# Mutations in a minibinder against the copper chaperone PCu(A)C

A methionine on a β-strand of the target offered the binder both a backbone to pair with and a hydrophobic side chain to cover. The target was the copper chaperone PCu(A)C from Sandarakinorhabdus, and the binder was a 74-residue minibinder. All structures and binding changes were computed, with nothing measured in the lab.

Target sequence: MKTLAFAALLGLPAMAAAHDYGVGPIHIDHPVIRVASPASKTGAGYMVIRNRGGVADRLVAVVTDAANRSDLHGTVAQGQVMQMRSAAGGVALPPGGSVAFAPGGLHVMFIGLKAPVPAGRMIKARLTFARAGSVDVMFKAETAASVHQH

Starting binder: MEKRIFEFELEKGNKIKKVAAVVHRPEPLKLEAKIISDNTVEVTLPDEVEDGDIVEIFYQDGDEPKFGSFVVKR

Computed backbone of the complex, before any changes:
């Protein structure tokens, strides 16, 4: 019966169907939010943004009702000093390039999270690109240490 | 033991009021962290902290709680 076959197919992990988002030539892969604990008031957003177009763009804003504020930040090494700097002018997206947000590098800083963020919780945010416009994405809460770290 | 310097861009006119640092090994290890200037924190990395470990720094930018993460390179 179709129902039994349908139920078996629905048993596949949802994560295998990658959460991809797009607006114009911009593609956003696998947005996740990391918190130190479910009750934390600050979270870090990670993702990969690809610009498939021939013209440069820039991520200029991330906004969510789930937090009091969202900022773009990056980490750079300058000699022996690690610097965390605001990307207040936005994050450049070169034509044909990819930009990764990852621990120790670029991240979205969600400040003043309004509710607990347990693993699996989805945080809706609007990303605004200077050229391509805006798109809503879901940052999925993951436990960074729990998933197949080896 | 090794000391590492972390410099933070803060909101205009703000200073770091509080700081805490941890590294996430199998169990979280709290690290010694101290504010050494308005925007700068010194973290002490004991020898068990290895290349590739992620250090998280929780800090108060004025009254605003913020967070950074850094990959250890040794």
């Amino acid at each position: 019966m179709k129902t039994l076959a349908f139920a078996a197919l629905l048993g596949l992990p949802a994560m295998a169907a990658a959460h991809d988002y797009g607006v114009g030539p911009i593609h956003i892969d696998h947005p996740v939010i990391r918190v130190a604990s479910p009750a934390s008031k600050t979270g870090a957003g990670y993702m990969v943004i690809r610009n498939r177009g021939g013209v440069a763009d820039r991520l200029v804003a991330v906004v969510t009702d789930a937090a009091n504020r969202s900022d773009l930040h990056g980490t750079v090494a300058q000699g022996q000093v690690m610097q965390m700097r605001s990307a207040a002018g936005g994050v450049a997206l070169p034509p044909g390039g990819s930009v990764a947000f990852a621990p120790g590098g670029l991240h979205v800083m969600f400040i003043g999270l309004k509710a607990p963020v347990p693993a699996g919780r989805m945080i809706k945010a609007r990303l605004t690109f200077a050229r391509a416009g805006s798109v809503d994405v879901m940052f999925k809460a993951e436990t960074a240490a729990s998933v197949h770290q080896h | 033991m090794e000391k590492r310097i972390f410099e933070f861009e803060l909101e205009k006119g703000n200073k770091i009021k509080k700081v805490a640092a941890v590294v996430h090994r199998p169990e979280p290890l709290k690290l010694e962290a101290k504010i050494i200037s308005d925007n700068t924190v010194e973290v002490t990395l004991p020898d068990e902290v290895e290349d590739g470990d992620i250090v998280e720094i929780f800090y108060q930018d004025g009254d605003e709680p913020k967070f950074g993460s850094f990959v250890v390179k040794r």

That methionine was target M84. Binder strand 1 paired with the backbone of target M82 and M84, while binder F6 and F8 covered their side chains. Binder strands 5 and 6 met a surface that included target A44, P103 and M109, with salt bridges to target R34 and R69. Each variant was compared with the parent sequence, meaning the best design up to that point.

## H24M

The predicted binding verdict for H24M was essentially steady, and the parent sequence was kept. This binder loop histidine only grazed target R34. Methionine brushed target R34 and H148, apparently too lightly to matter.

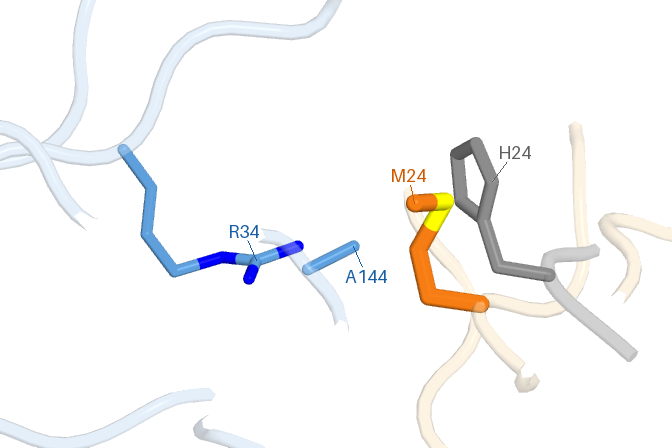
H24M with target R34 and A144, showing the old side chain in gray, the new one in orange and target residues in blue. Here and below, any dashes link polar atoms that lie close in one sampled model; some don't hold up in repeat predictions, and the text doesn't count them.

## I5V/E7H/V71F

Following I5V/E7H/V71F, the complex showed impaired predicted binding, and the variant was dropped. Binder I5 had rested on target V81, E7 had hydrogen-bonded to target Q83, and V71 had skimmed target P103 and G104. The variant could not be placed reliably, and the three effects could not be separated.

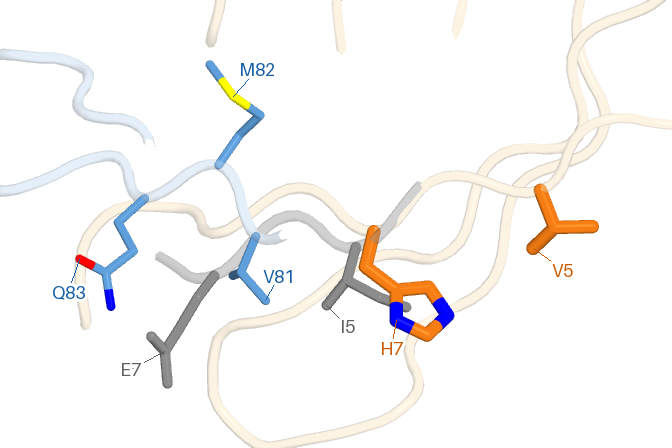
E7H and I5V laid onto the parent's pose, with target V81, M82 and Q83.

## P26D

All told, the P26D variant was predicted to bind more weakly and was set aside. Binder P26 lay in a loop with no lasting target contact, and the variant's placement was uncertain, so contacts did not explain the loss. Proline may have helped hold the loop's shape.

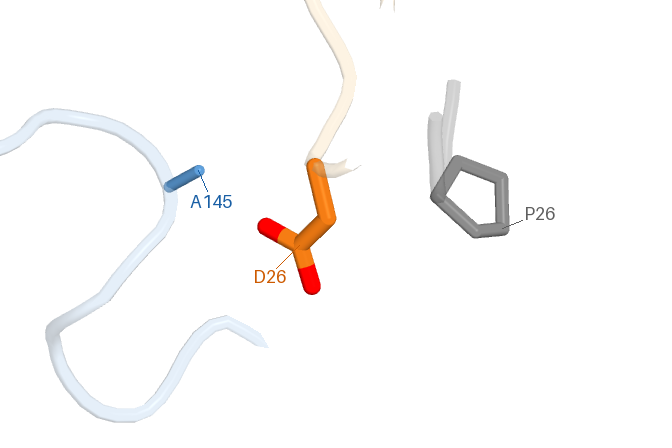
P26D laid onto the parent's pose, with target A145.

## K12P/V41A

With K12P/V41A, the binder's modelled hold became tighter, and this variant became the parent sequence. Neither binder position, in a loop and strand 4 respectively, touched the target consistently before or after. Elsewhere, binder F6 and I57 gained packing against target M84 and F67 gained a backbone hydrogen bond to target H107, while K66 lost target I111. The benefit was presumably indirect and could have come from either mutation.

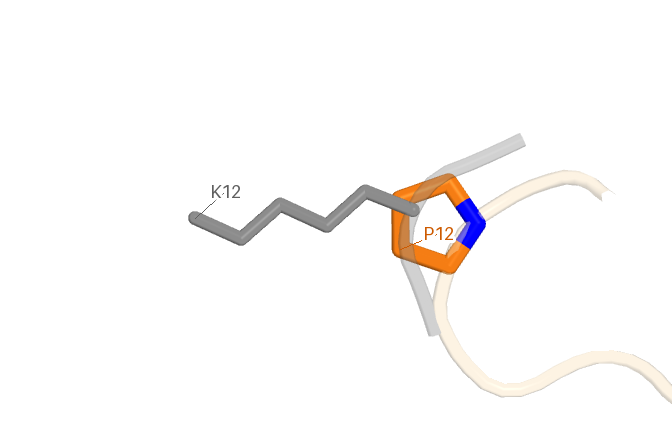
K12P, with no target residue near enough to draw.

## E7Q/E9H/E56K

After E7Q/E9H/E56K, the binder showed a large loss in predicted affinity relative to the parent sequence, which was retained. Binder E7 and E9 had hydrogen-bonded along the target stretch from M82 to S86, and E56 had lain near target R34. No dependable pose emerged. Removing three acids and adding a lysine plausibly suited the nearby target arginines, R34 and R85, poorly.

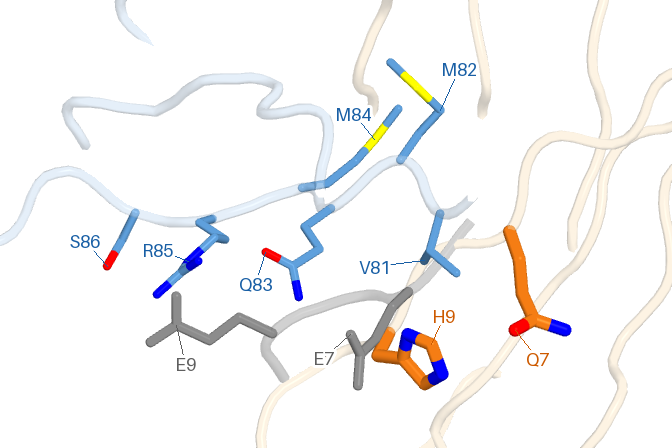
E9H and E7Q laid onto the parent's pose, with target V81 through S86.

## F6V/E64I/F67R

Predicted binding worsened sharply for F6V/E64I/F67R, and the variant was discarded. Binder F6 had covered target M82 and M84, E64 had formed a salt bridge with target R69, and F67 had rested on target A44. Losing the acid or pushing a charge onto a nonpolar patch could have been costly, but the pose was unresolved and no mutation was isolated.

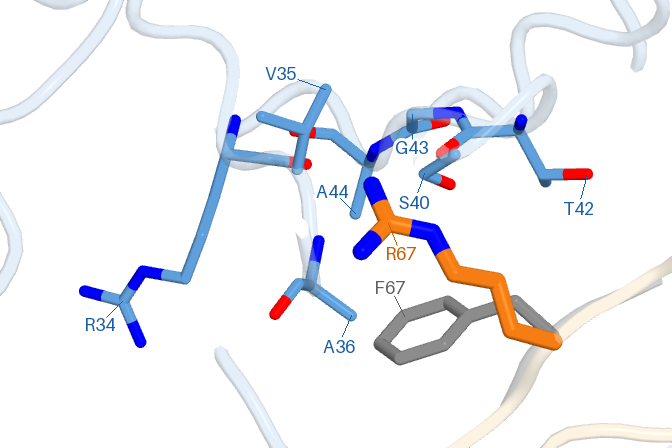
F67R laid onto the parent's pose, with target residues including R34, A36, T42 and A44.

## G68M

Following G68M, the complex showed severely impaired computed binding, so glycine stayed. Binder G68, in strand 6, had sat just within reach of target M84 and H107. The variant had no trustworthy placement, possibly because a long side chain had no room where the two proteins approached each other.

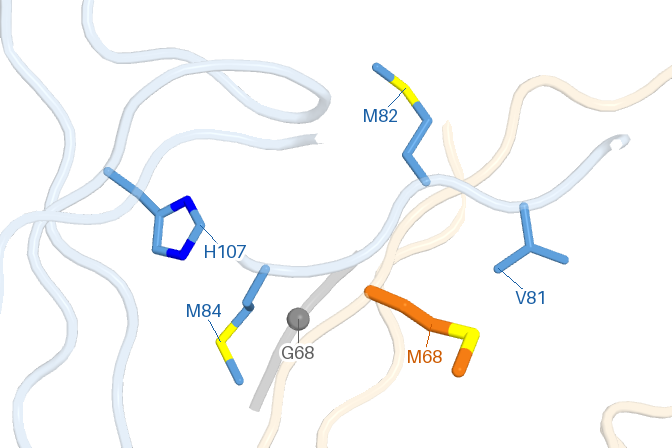
G68M with target V81, M82, M84 and H107.

## I5V/K66E

Overall, the I5V/K66E variant was expected to bind more weakly and was not kept. Binder E66 still touched target M109 and removed the like-charge pairing with target R69. However, binder V5 lost isoleucine's packing on target V81 and its backbone bond to target M82.

The pose shifted, with binder E7 pairing to target Q80 and giving up its bonds to target Q83 and M84. This slippage may have outweighed any electrostatic relief. Both variants containing I5V lost ground, although neither tested it alone.

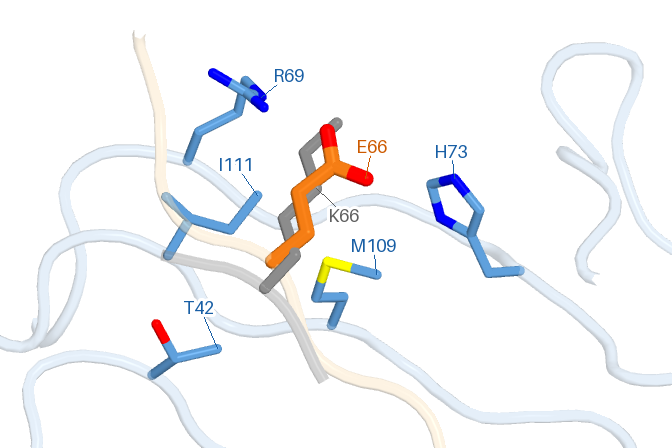
K66E with target T42, R69, H73, M109 and I111.

## E9P/S69T

With E9P/S69T, the predicted hold became far looser, and the parent sequence stood. Binder E9 had paired with the backbone of target M84, while S69 had hydrogen-bonded to target T75 and G104. The variant found no reliable pose. Proline lacks an amide hydrogen and fits β-strands poorly, so disrupted pairing was a plausible cause.

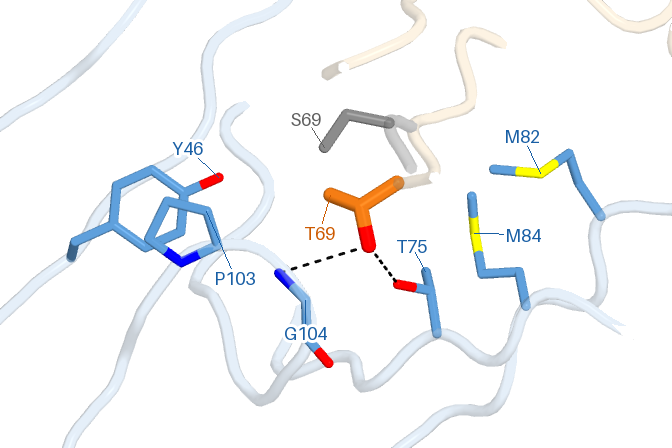
S69T in the double variant, with target residues including Y46, T75 and G104.

## S69T

After S69T alone, the binder showed roughly the same predicted affinity as the parent sequence, so serine stayed. Threonine preserved the hydrogen bonds to target T75 and G104. Binder F67 gained packing on target T42, G43 and M109, while E64 lost target I111. This tolerance pointed to E9P as the likely source of the preceding loss.

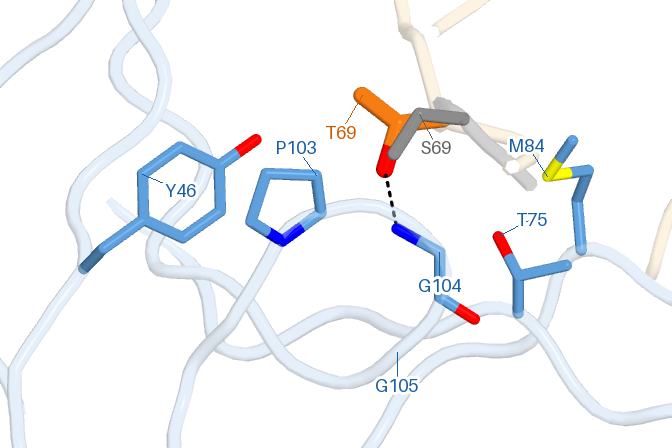
S69T with target residues including Y46, T75, P103 and G104.

## F6I/F8L/E9P

The computed verdict for F6I/F8L/E9P was much worse binding, and the variant was dropped. Binder F6 had lain against target M82 and M84, and F8 against target M84. No convincing pose remained. Proline again occupied a strand-pairing position, so the result said little about the smaller hydrophobic residues.

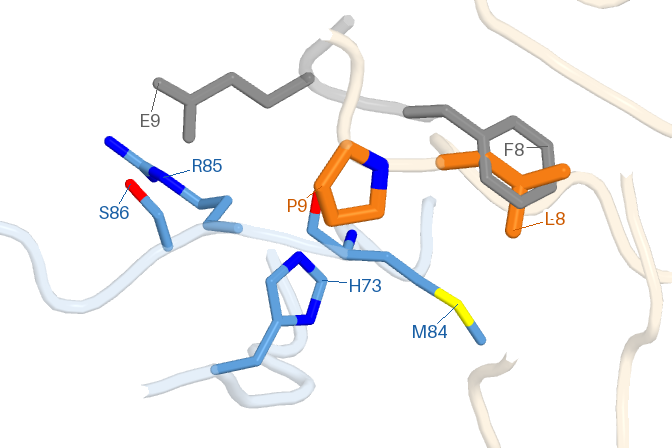
E9P and F8L laid onto the parent's pose, with target H73, M84, R85 and S86.

## E11A/K66N/F70V

Following E11A/K66N/F70V, the complex showed greatly impaired predicted binding, and none of the mutations was kept. Binder E11 had formed a salt bridge with target R69, K66 had leaned on target M109, and F70 had covered target M82. Losing an ion pair and hydrophobic bulk together may have been responsible, though the variant's placement was too uncertain to tell.

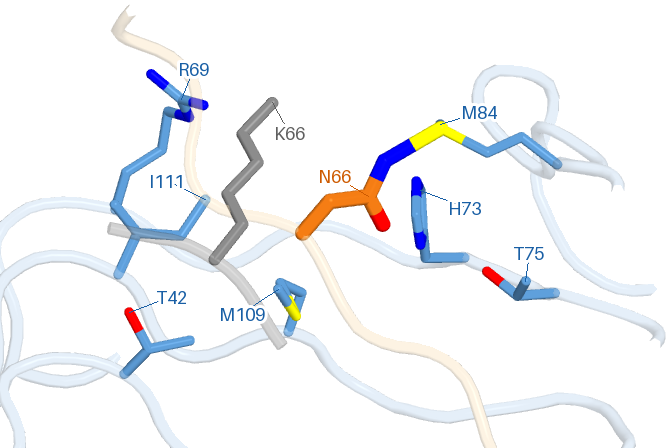
K66N with target residues including R69, M109 and I111.

## R4F/V71K

All told, the R4F/V71K variant was predicted to bind more strongly and became the parent sequence. Binder R4, in strand 1, had made no stable contact, whereas phenylalanine settled against target M82. Binder K71 only grazed target G104, and E9 gained a hydrogen bond to target S86. Aromatic rings pack well against methionine, making F4 the likelier contributor, but it was not tested alone.

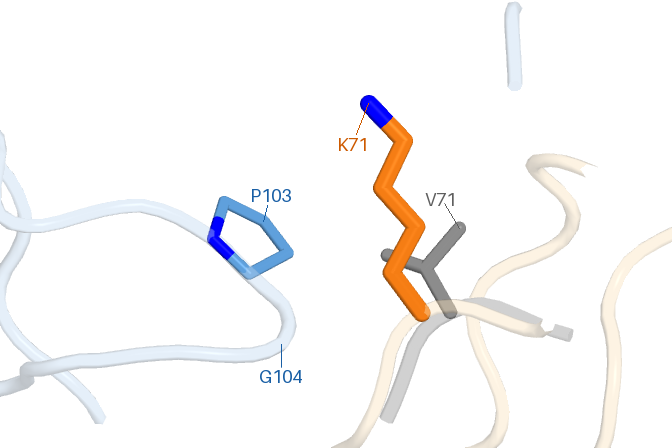
V71K with target P103 and G104.

## I54A

With I54A, the modelled hold became much looser, so isoleucine was retained. Binder I54, in strand 5, had pressed against the ring of target P103. The variant could not be positioned with confidence. Alanine was probably too short to supply that packing, and may also have supported the binder's sheet less well.

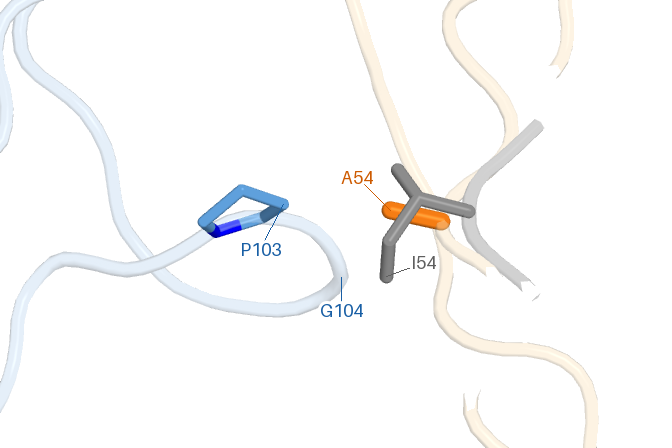
I54A with target P103 and G104.

## F67M

After F67M, the binder showed a large gain in predicted affinity over the parent sequence and replaced it. Binder F67, in strand 6, had contacted target A44 and H107. Methionine lay across target T42, G43 and A44 and kept the backbone hydrogen bond to target H107. Binder P65 also gained target K41, while E9 lost its packing on target R85. A flexible, unbranched side chain probably followed this run of small residues better than a rigid ring.

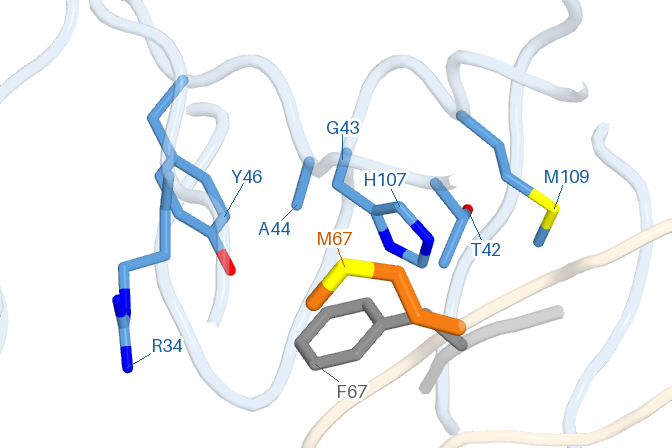
F67M with target residues including T42, G43, A44 and H107.

## F6V/H24M/K73R

The predicted verdict for F6V/H24M/K73R was improved binding, and all three mutations were carried forward. Binder H24, which by then hydrogen-bonded to target R34, gave way to a methionine nestled among target R34, P103, V147 and H148, with a backbone hydrogen bond to the last. Binder V6 kept target M84 but lost target M82, and position 73 made no consistent contact either way.

The new loop packing was the most visible gain. However, H24M alone had been neutral in the starting binder, so any benefit presumably depended on the accompanying or earlier mutations.

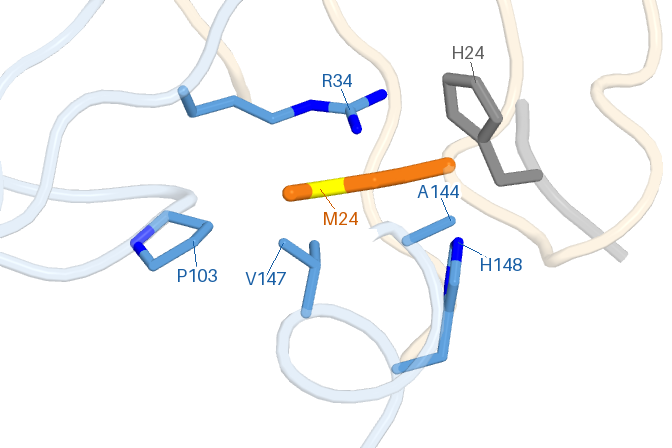
H24M with target R34, P103, A144, V147 and H148.

## F4Q/M67W/S69H

Following F4Q/M67W/S69H, the complex showed heavily impaired predicted binding, and the parent sequence was kept. Binder Q4 still touched target M82 and hydrogen-bonded to the backbone of target Q80. Binder W67 extended its contacts to target R34, V35 and A36, while H69 exchanged the bond to target G104 for one to target Y46 and rested on target P103.

Meanwhile, binder I5 lost its backbone bond to target Q80, and M24 lost target P103 and V147. The bulkier residues may have displaced neighboring contacts, although the loss could not be assigned to one mutation.

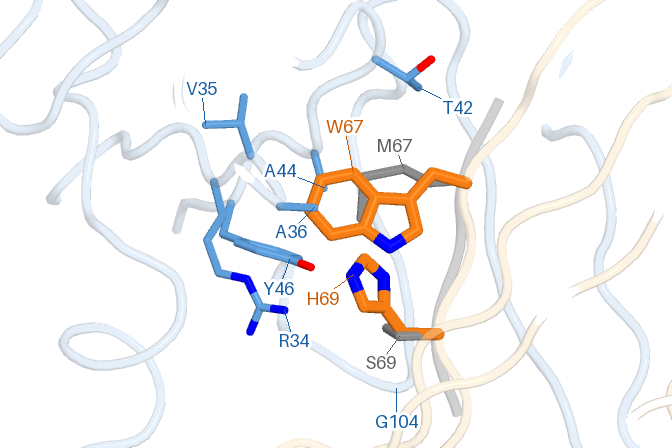
M67W and S69H with target residues including R34, A36, T42, A44, Y46 and G104.

## The resulting design

The best design carried R4F/F6V/K12P/H24M/V41A/F67M/V71K/K73R. It had a confidently modelled interface and was predicted to bind far better than the starting binder.

Final binder: MEKFIVEFELEPGNKIKKVAAVVMRPEPLKLEAKIISDNTAEVTLPDEVEDGDIVEIFYQDGDEPKMGSFKVRR

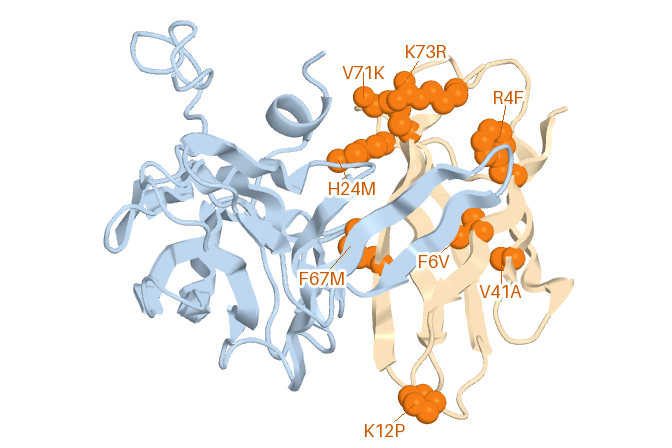
The final complex, with the target in pale blue, the binder in pale orange and side chains that differ from the start as orange spheres.

## What the predictions favored

The predictions favored unbroken backbone pairing from binder I5, E7 and E9 to target Q80, M82 and M84. Hydrophobic side chains covered the two methionines, with binder F4 and F70 on target M82, and binder V6, F8 and I57 on target M84.

Single mutations gave the clearest preferences: methionine at binder position 67 against target T42 to A44, isoleucine over alanine at 54 against target P103, and glycine over methionine at 68. Either serine or threonine served at binder position 69. The best design also placed binder M24 against target V147 and H148, and kept acids facing arginines, with binder E11 and E64 at target R69 and binder E56 at target R34.

The predictions argued against proline at binder position 9 and aspartate at 26. With less certainty, because the mutations came in groups, they also disfavored shortening binder I5, removing the interface acids, and placing arginine or tryptophan at 67 or histidine at 69.